# A nanobody against a bacterial ester cyclase

A tryptophan on a β-strand was the landmark of this site on the target, a bacterial ester cyclase, with an acidic loop just before it and a helix and further strands nearby. The binder was a 125-residue nanobody. Every structure and every effect on binding described here came from computation, not measurement.

Target sequence: MSKNKELVAKWFDSVWGANYNPEVIRELAADDIFFHYPMHGEFRGPEAVIAMLSDFRESFEDLNFWATGELIEEGNKVVATWDGGGTHTGKAFTESPFGGPLPANSGKVIRFTGTTIIEIENGKVKSEVGQEGAIDALLQMGLVQKTS

Starting nanobody: QVQLVESGGGLVQAGGSLRLACIASGRTFSILLMAWFRQAPGKEREFVAAINSRRGKTYYGESVKGRFTISRDNAKNTVYLQMNRLKPEDTAVYFCAANIPIPATSGSRGPSFFWGQGTQVTVSS

This is the structural model for those sequences.
């Protein structure tokens, strides 16, 4: 794997994988990192990113995402397609910009996919921007309904 | 490949007890969570209980809290559901489930969340 792909593999495992590690996130994130997912919103700086991740993982304590293909590299950007999810066994999930809270310990199981672009600058993660299939997760959580 | 096999279901009178077991086999190291769900005919699947495998923390659906206890035996890759003070409303097929992590760069498209075949619990009046 390339140097950028190796960095992204370590980053993704620490952020979204089974080995969540805020210390690695602080080490690898640029001070002005930009982080955006439609389901979670925008975050700037490592501590804002860690706060969002910790909050999400307090709701879904078994959270695990993984890349579903080879990482794709173009210049300083690495792209991953991913899959994953978890079980809502923790605190109320209030993070979603799309609707009201999912009450604590609902037991809802989520599984969804997405695509994420990670930009590397000076050996640090400068940005992470993803597009997730959030409609699957929202339906599974009961926060939206199909019409008819 | 992972298989989950439930046992211990049956017919019991209201107020009675049953103990379900779920044995996980195959690629089962690093299980993140094991859980029980149930489904009565014509109803949506309902969360019953879960145990976080890393920390042993337990979680219960509101309808069973105080009556059911989930526990595990990691040496046998087995999770148990002790069901006390059973009510007719507890009648359902009980499914074991497990969340097993996929490594971050595996490239896998396979499932990470596995279900057993279910075991019937029937509580008579």
């Amino acid at each position: 794997m390339s140097k950028n792909k190796e960095l992204v593999a370590k980053w993704f495992d620490s952020v979204w994988g089974a080995n969540y590690n805020p210390e690695v996130i602080r080490e690898l994130a640029a001070d002005d990192i930009f982080f955006h997912y439609p389901m979670h919103g925008e975050f700037r700086g490592p501590e804002a990113v860690i706060a969002m991740l910790s909050d999400f993982r307090e709701s879904f304590e078994d959270l695990n995402f993984w890349a579903t293909g080879e990482l794709i590299e173009e210049g300083n950007k690495v792209v991953a397609t991913w899959d994953g999810g978890g079980t809502h066994t923790g605190k109320a999930f209030t993070e979603s910009p799309f609707g009201g809270p999912l009450p604590a310990n609902s037991g809802k199981v989520i599984r969804f996919t997405g695509t994420t672009i990670i930009e590397i600058e000076n050996g640090k993660v400068k940005s992470e921007v993803g597009q997730e299939g959030a409609i699957d997760a929202l339906l599974q959580m009961g926060l939206v309904q199909k019409t008819s | 490949q992972v298989q989950l096999v439930e046992s211990g279901g049956g017919l019991v009178q209201a107020g009675g007890s049953l103990r379900l077991a779920c044995i996980a086999s195959g690629r089962t190291f690093s299980i993140l969570l094991m859980a029980w769900f149930r489904q009565a005919p014509g109803k949506e699947r309902e969360f019953v209980a879960a145990i976080n495998s890393r920390r042993g923390k337990t979680y219960y659906g509101e309808s069973v809290k105080g009556r059911f206890t989930i526990s595990r035996d990691n040496a046998k890759n087995t999770v148990y559901l002790q069901m006390n003070r059973l009510k007719p409303e507890d009648t359902a097929v009980y499914f074991c489930a497990a969340n097993i992590p996929i490594p971050a760069t595996s490239g896998s498209r396979g499932p990470s969340f596995f279900w057993g075949q279910g075991t019937q619990v029937t509580v008579s009046s």

Residues were numbered sequentially along each chain, without an antibody scheme. At the start, the nanobody's CDR3 lay along target N64 to T68, around the tryptophan, W66. CDR1 rested on target D62, while CDR2 engaged target E61 and A18. Each round made one edit to the parent sequence, the best design up to that point.

## CDR3 along the W66 strand

Round 1 made I102L in CDR3, and the modelled interface deteriorated sharply. The isoleucine had packed against target W66 and hydrogen-bonded through its backbone to target N64. Leucine kept the packing but lost the bond, while binder P101 came to rest on N64. Isoleucine branches at the β-carbon, which favors an extended backbone, so moving the branch outward may have unsettled the loop.

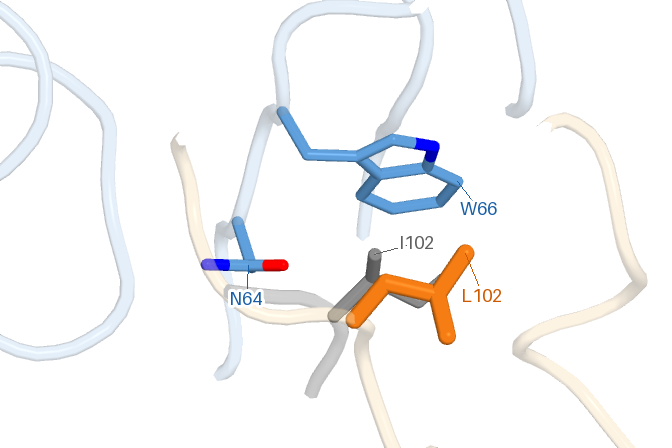
I102L beside target N64 and W66, with the old side chain in gray, the new one in orange and target residues in blue. Dashes in these pictures mark polar contacts in a single prediction; the text goes by what most predictions agree on, which may be fewer bonds.

With G110I in round 2, computed binding went down. Both residues made a backbone hydrogen bond to target R111, so the contacts did not explain the loss. Glycine may have allowed a bend that isoleucine resisted.

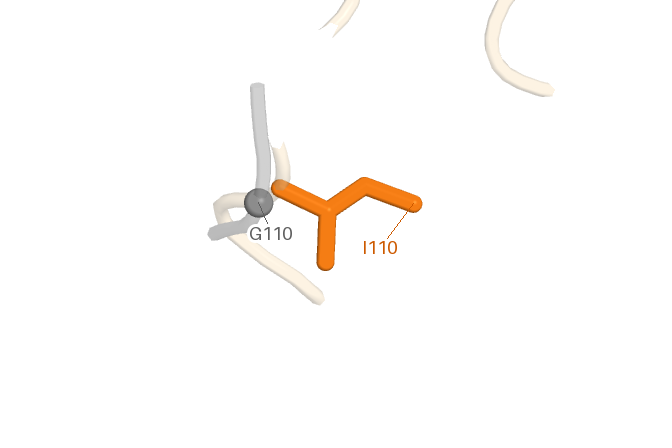
G110I, with no target residue near enough to be drawn.

G107S, in round 3, ranked lower. The binder's glycine had formed a backbone-to-backbone hydrogen bond with target A67, whereas serine only grazed target A67, T68 and G69. The small polar side chain apparently offered too little to replace that bond.

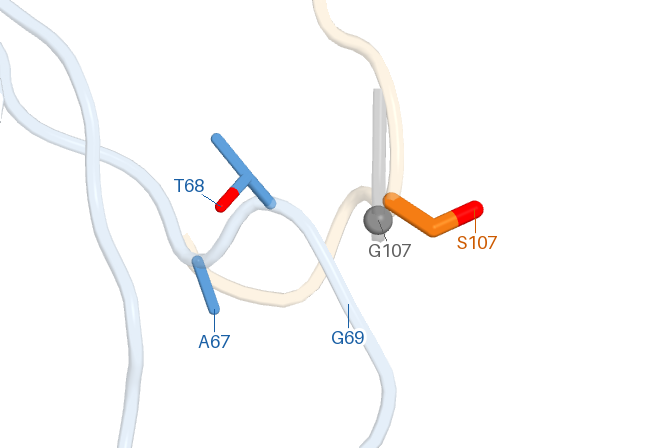
G107S with target A67, T68 and G69.

Round 4 tried I100Q, and computed binding fell steeply. The isoleucine had only brushed target N64, and glutamine made no lasting contact. So little changed at the interface that the hydrophobic side chain may have mattered mainly for supporting CDR3 itself.

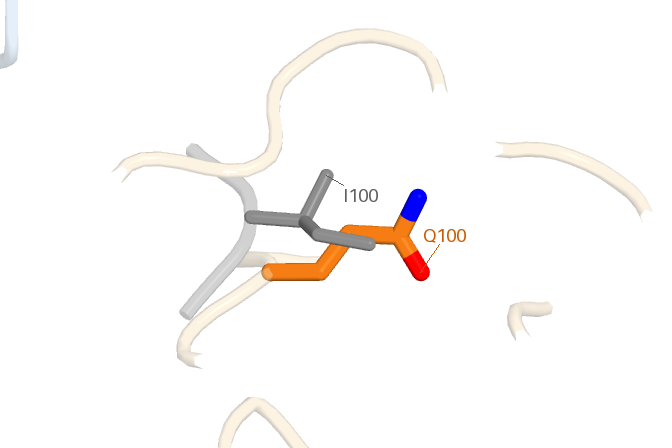
I100Q, with no target residue close enough to be shown.

## The acidic loop and the strand's flanks

Round 5 placed L33N in CDR1, and the design ranked far lower. Leucine had packed on target D62, but with asparagine the complex could not be modelled with confidence. A hydrogen-bonding group might seem a natural partner for aspartate, yet the leucine's nonpolar bulk was probably what helped seat the nanobody.

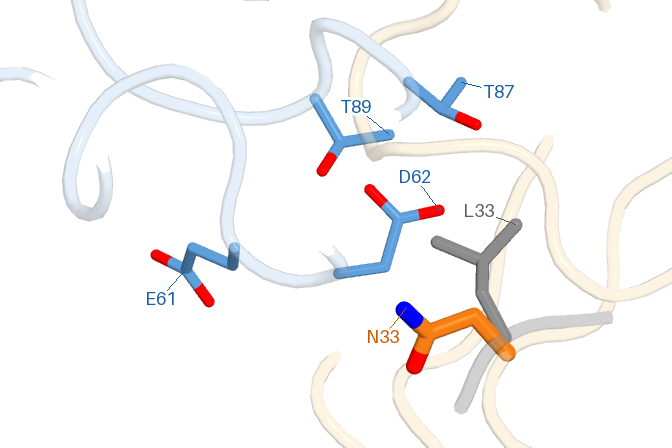
L33N laid onto the earlier design's pose, with target E61, D62, T87 and T89.

In round 6, G107F in CDR3 left computed binding about level, and the parent sequence stayed. The backbone bond to target A67 disappeared, as it had with serine, but the ring packed against target A67, G69 and E70. That broader surface plausibly made up for the loss.

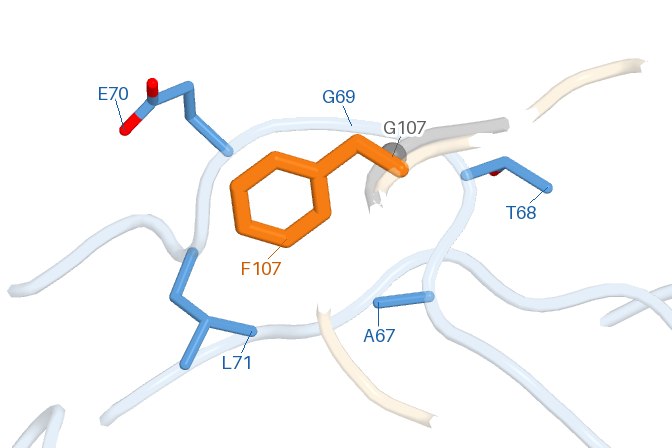
G107F with target A67, T68, G69, E70 and L71.

R55N, in CDR2, improved the modelled interface in round 7 and entered the parent sequence. Arginine had found no stable partner on the target, and asparagine only skimmed target E61. These contacts explained little, though shedding a long, unpaired charge beside binder R54 and K57 may have helped.

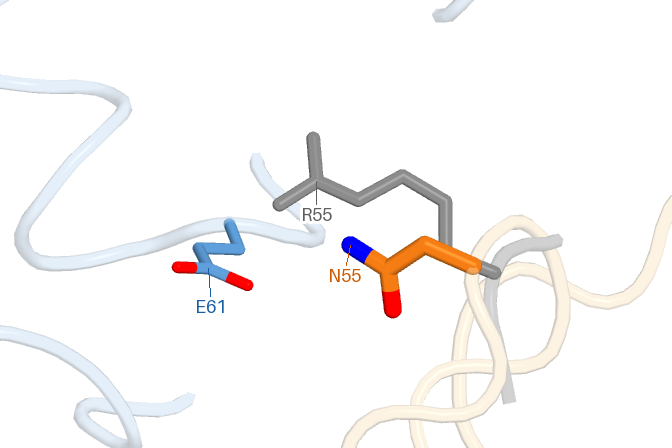
R55N near target E61.

Round 8 brought I100V, which ranked about the same and was not kept. In this parent the isoleucine had no persistent target contact. Valine lightly touched target N64, and binder L32 gained packing on target A18. Set against glutamine, this suggested that a branched hydrophobic residue suited position 100, with some latitude in size.

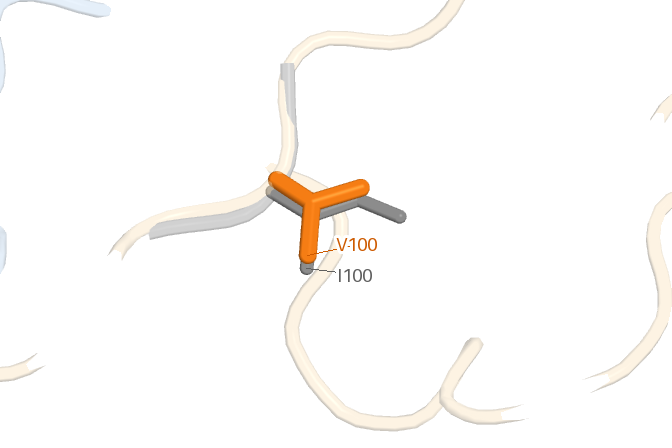
I100V, with no target residue within drawing distance.

Computed binding dropped heavily with L32R in round 9. This CDR1 leucine had packed against target D62, and arginine left the nanobody without a reliable placement. An opposite charge near the aspartate was evidently no substitute for the leucine's fit.

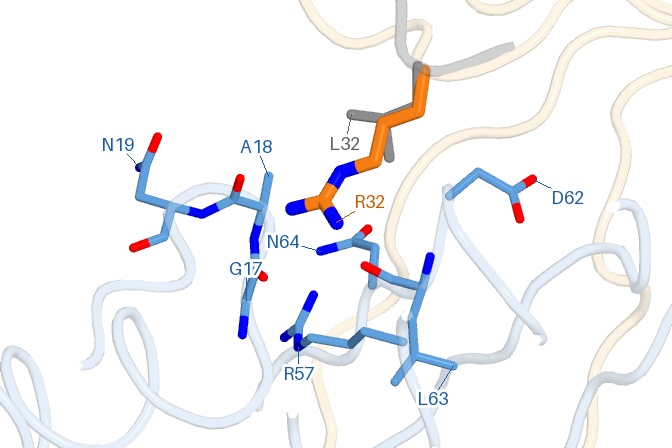
L32R overlaid on the earlier design's pose, with target G17, A18, N19, R57, D62, L63 and N64.

L32H followed in round 10, and the modelled interface deteriorated badly. Again the leucine's packing on target D62 gave way to an uncertain binding mode. Since a long cation and a compact polar ring fared alike, the position seemed to need a nonpolar side chain.

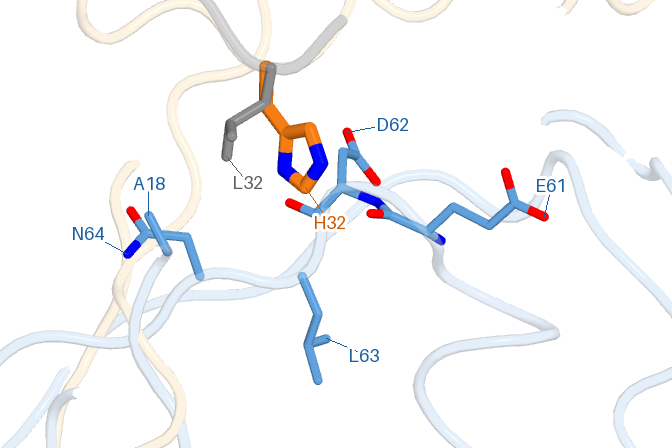
L32H overlaid on the earlier design's pose, with target A18, E61, D62, L63 and N64.

## CDR3 across the strands

Round 11 returned to CDR3 with I102T, which ranked much lower. Threonine retained both the backbone bond to target N64 and the packing on target W66, so the contacts alone gave no explanation. It shares isoleucine's β-branch, but its hydroxyl was probably a poor neighbor for the indole's nonpolar surface.

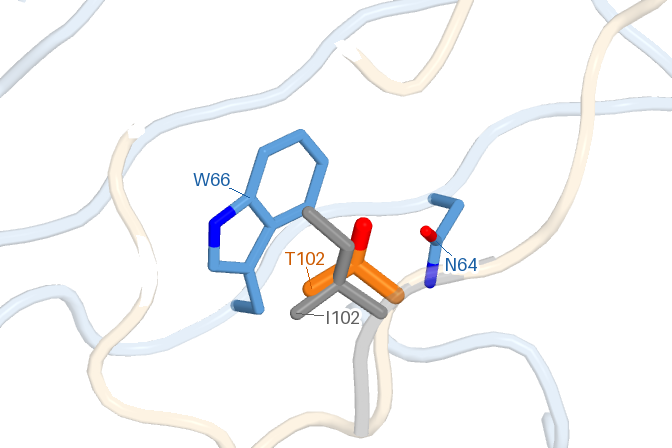
I102T with target N64 and W66.

F113Y raised computed binding in round 12 and joined R55N in the parent sequence. Phenylalanine had packed on target V109. Tyrosine preserved that contact and added a hydrogen bond to target T87. The gain likely came from giving the new hydroxyl a partner without sacrificing the ring's packing.

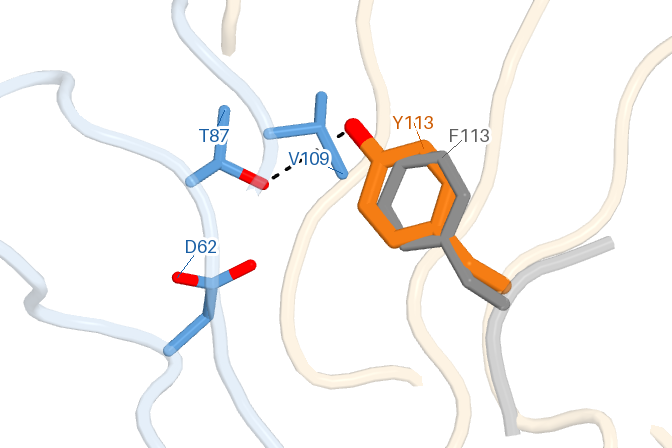
F113Y with target D62, T87 and V109.

In round 13, I102R caused a large deterioration of the modelled interface. Arginine kept the bond to target N64 and the packing on target W66, but brought a positive charge close to target R111. Binder P101 packed on N64, and binder R54 lost its hydrogen bond to the backbone of target A18. Repulsion may have compounded the loss of a compact, β-branched hydrophobe.

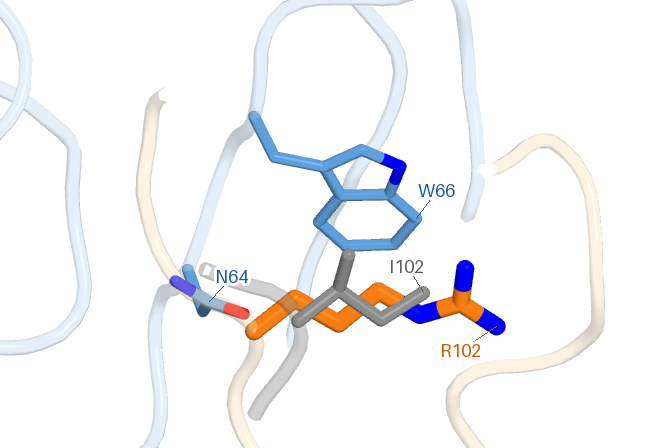
I102R with target N64 and W66.

Round 14 tested S106T, and computed binding went down. Serine had made glancing contact with target W66 and A67, while threonine held no consistent contact. The extra methyl group may have been awkward in this stretch of loop, though such faint contacts left the cause unclear.

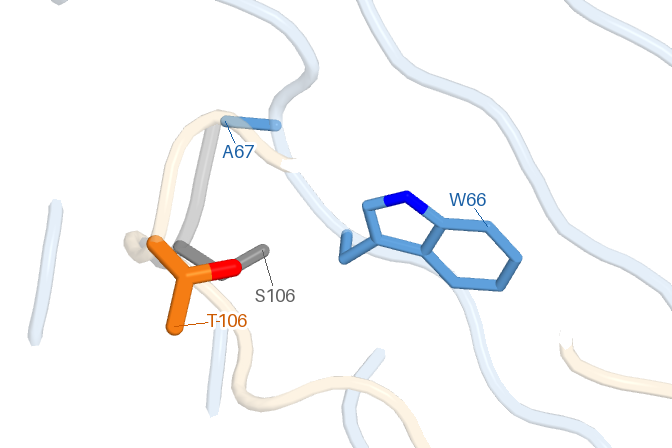
S106T with target W66 and A67.

P101A ranked higher in round 15 and was carried forward. Proline had packed on target A18, whereas alanine only grazed target A18 and N64. Elsewhere, binder L33 gained packing on target T87, and binder N99 lost its hydrogen bond to the backbone of target D62. Removing the rigid ring perhaps let the loops settle more favorably, since the contacts showed a trade and no obvious gain.

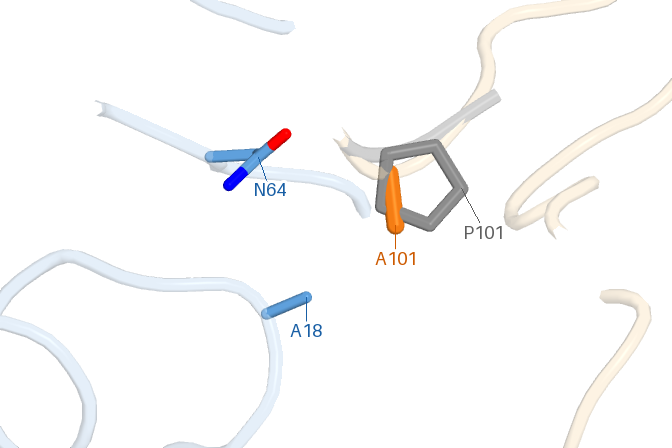
P101A with target A18 and N64.

With I102V in round 16, the modelled interface was essentially unchanged, and the parent sequence kept isoleucine. Valine preserved the backbone bond to target N64 and the packing on target W66. It has threonine's shape but is nonpolar, and it branches at the β-carbon, unlike leucine or arginine. Together, these variants suggested that the position needed both hydrophobicity and β-branching.

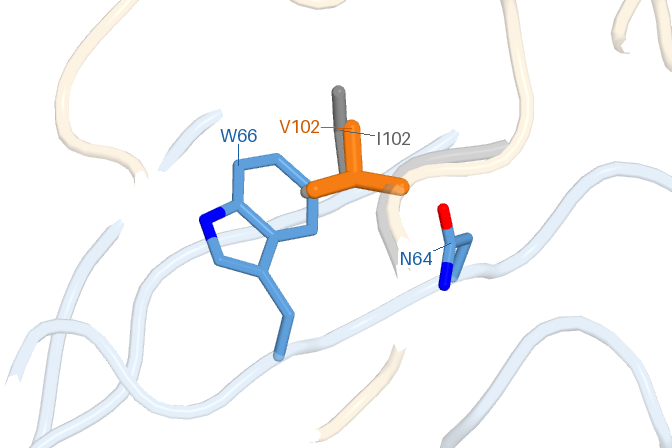
I102V with target N64 and W66.

G107Y, in round 17, held computed binding roughly steady and was not adopted. Tyrosine kept glycine's backbone bond to target A67 and packed along target A67, T68, G69 and E70, but binder T105 lost its packing on target A9. As with phenylalanine, the ring's new contacts seemed to be offset by a loss.

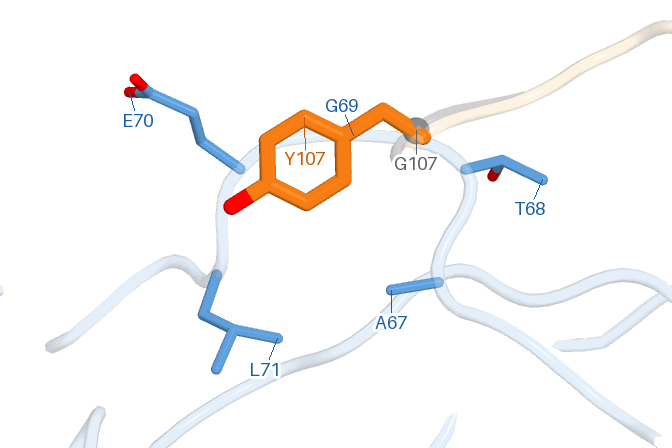
G107Y with target A67, T68, G69, E70 and L71.

## The assembled interface

The best design combined R55N, P101A and F113Y. It ranked far higher than the starting nanobody, and its interface was predicted with confidence.

Final nanobody: QVQLVESGGGLVQAGGSLRLACIASGRTFSILLMAWFRQAPGKEREFVAAINSRNGKTYYGESVKGRFTISRDNAKNTVYLQMNRLKPEDTAVYFCAANIAIPATSGSRGPSYFWGQGTQVTVSS

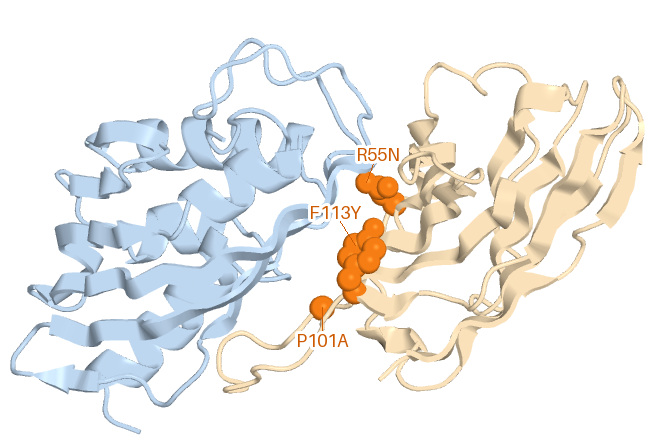
The whole final complex, with the target in pale blue, the binder in pale orange and side chains that differ from the start as orange spheres.

The predictions favored a CDR3 fastened along the target's W66 strand by hydrogen bonds from the backbones of binder I102, A104, G107 and S108, with binder G110 bonded to target R111. Against W66, binder position 102 favored isoleucine or valine over leucine, threonine or arginine. Binder position 100 likewise accepted isoleucine or valine, but not glutamine. Binder position 107 tolerated glycine or an aromatic ring better than serine, and binder S106 and G110 were better left small.

At the acidic loop, the predictions favored leucines at binder positions 32 and 33 against target D62, and the polar or charged replacements tried there were the ones to avoid. Polar recognition came from binder N99 at D62, binder K57 and Y59 at target E61, and binder R54 at the backbone of target A18, although none of these was edited.

Around that core, computed binding favored asparagine over an unpaired arginine at binder position 55, alanine over proline at 101, and at 113 a tyrosine that could both pack on target V109 and hydrogen-bond to target T87.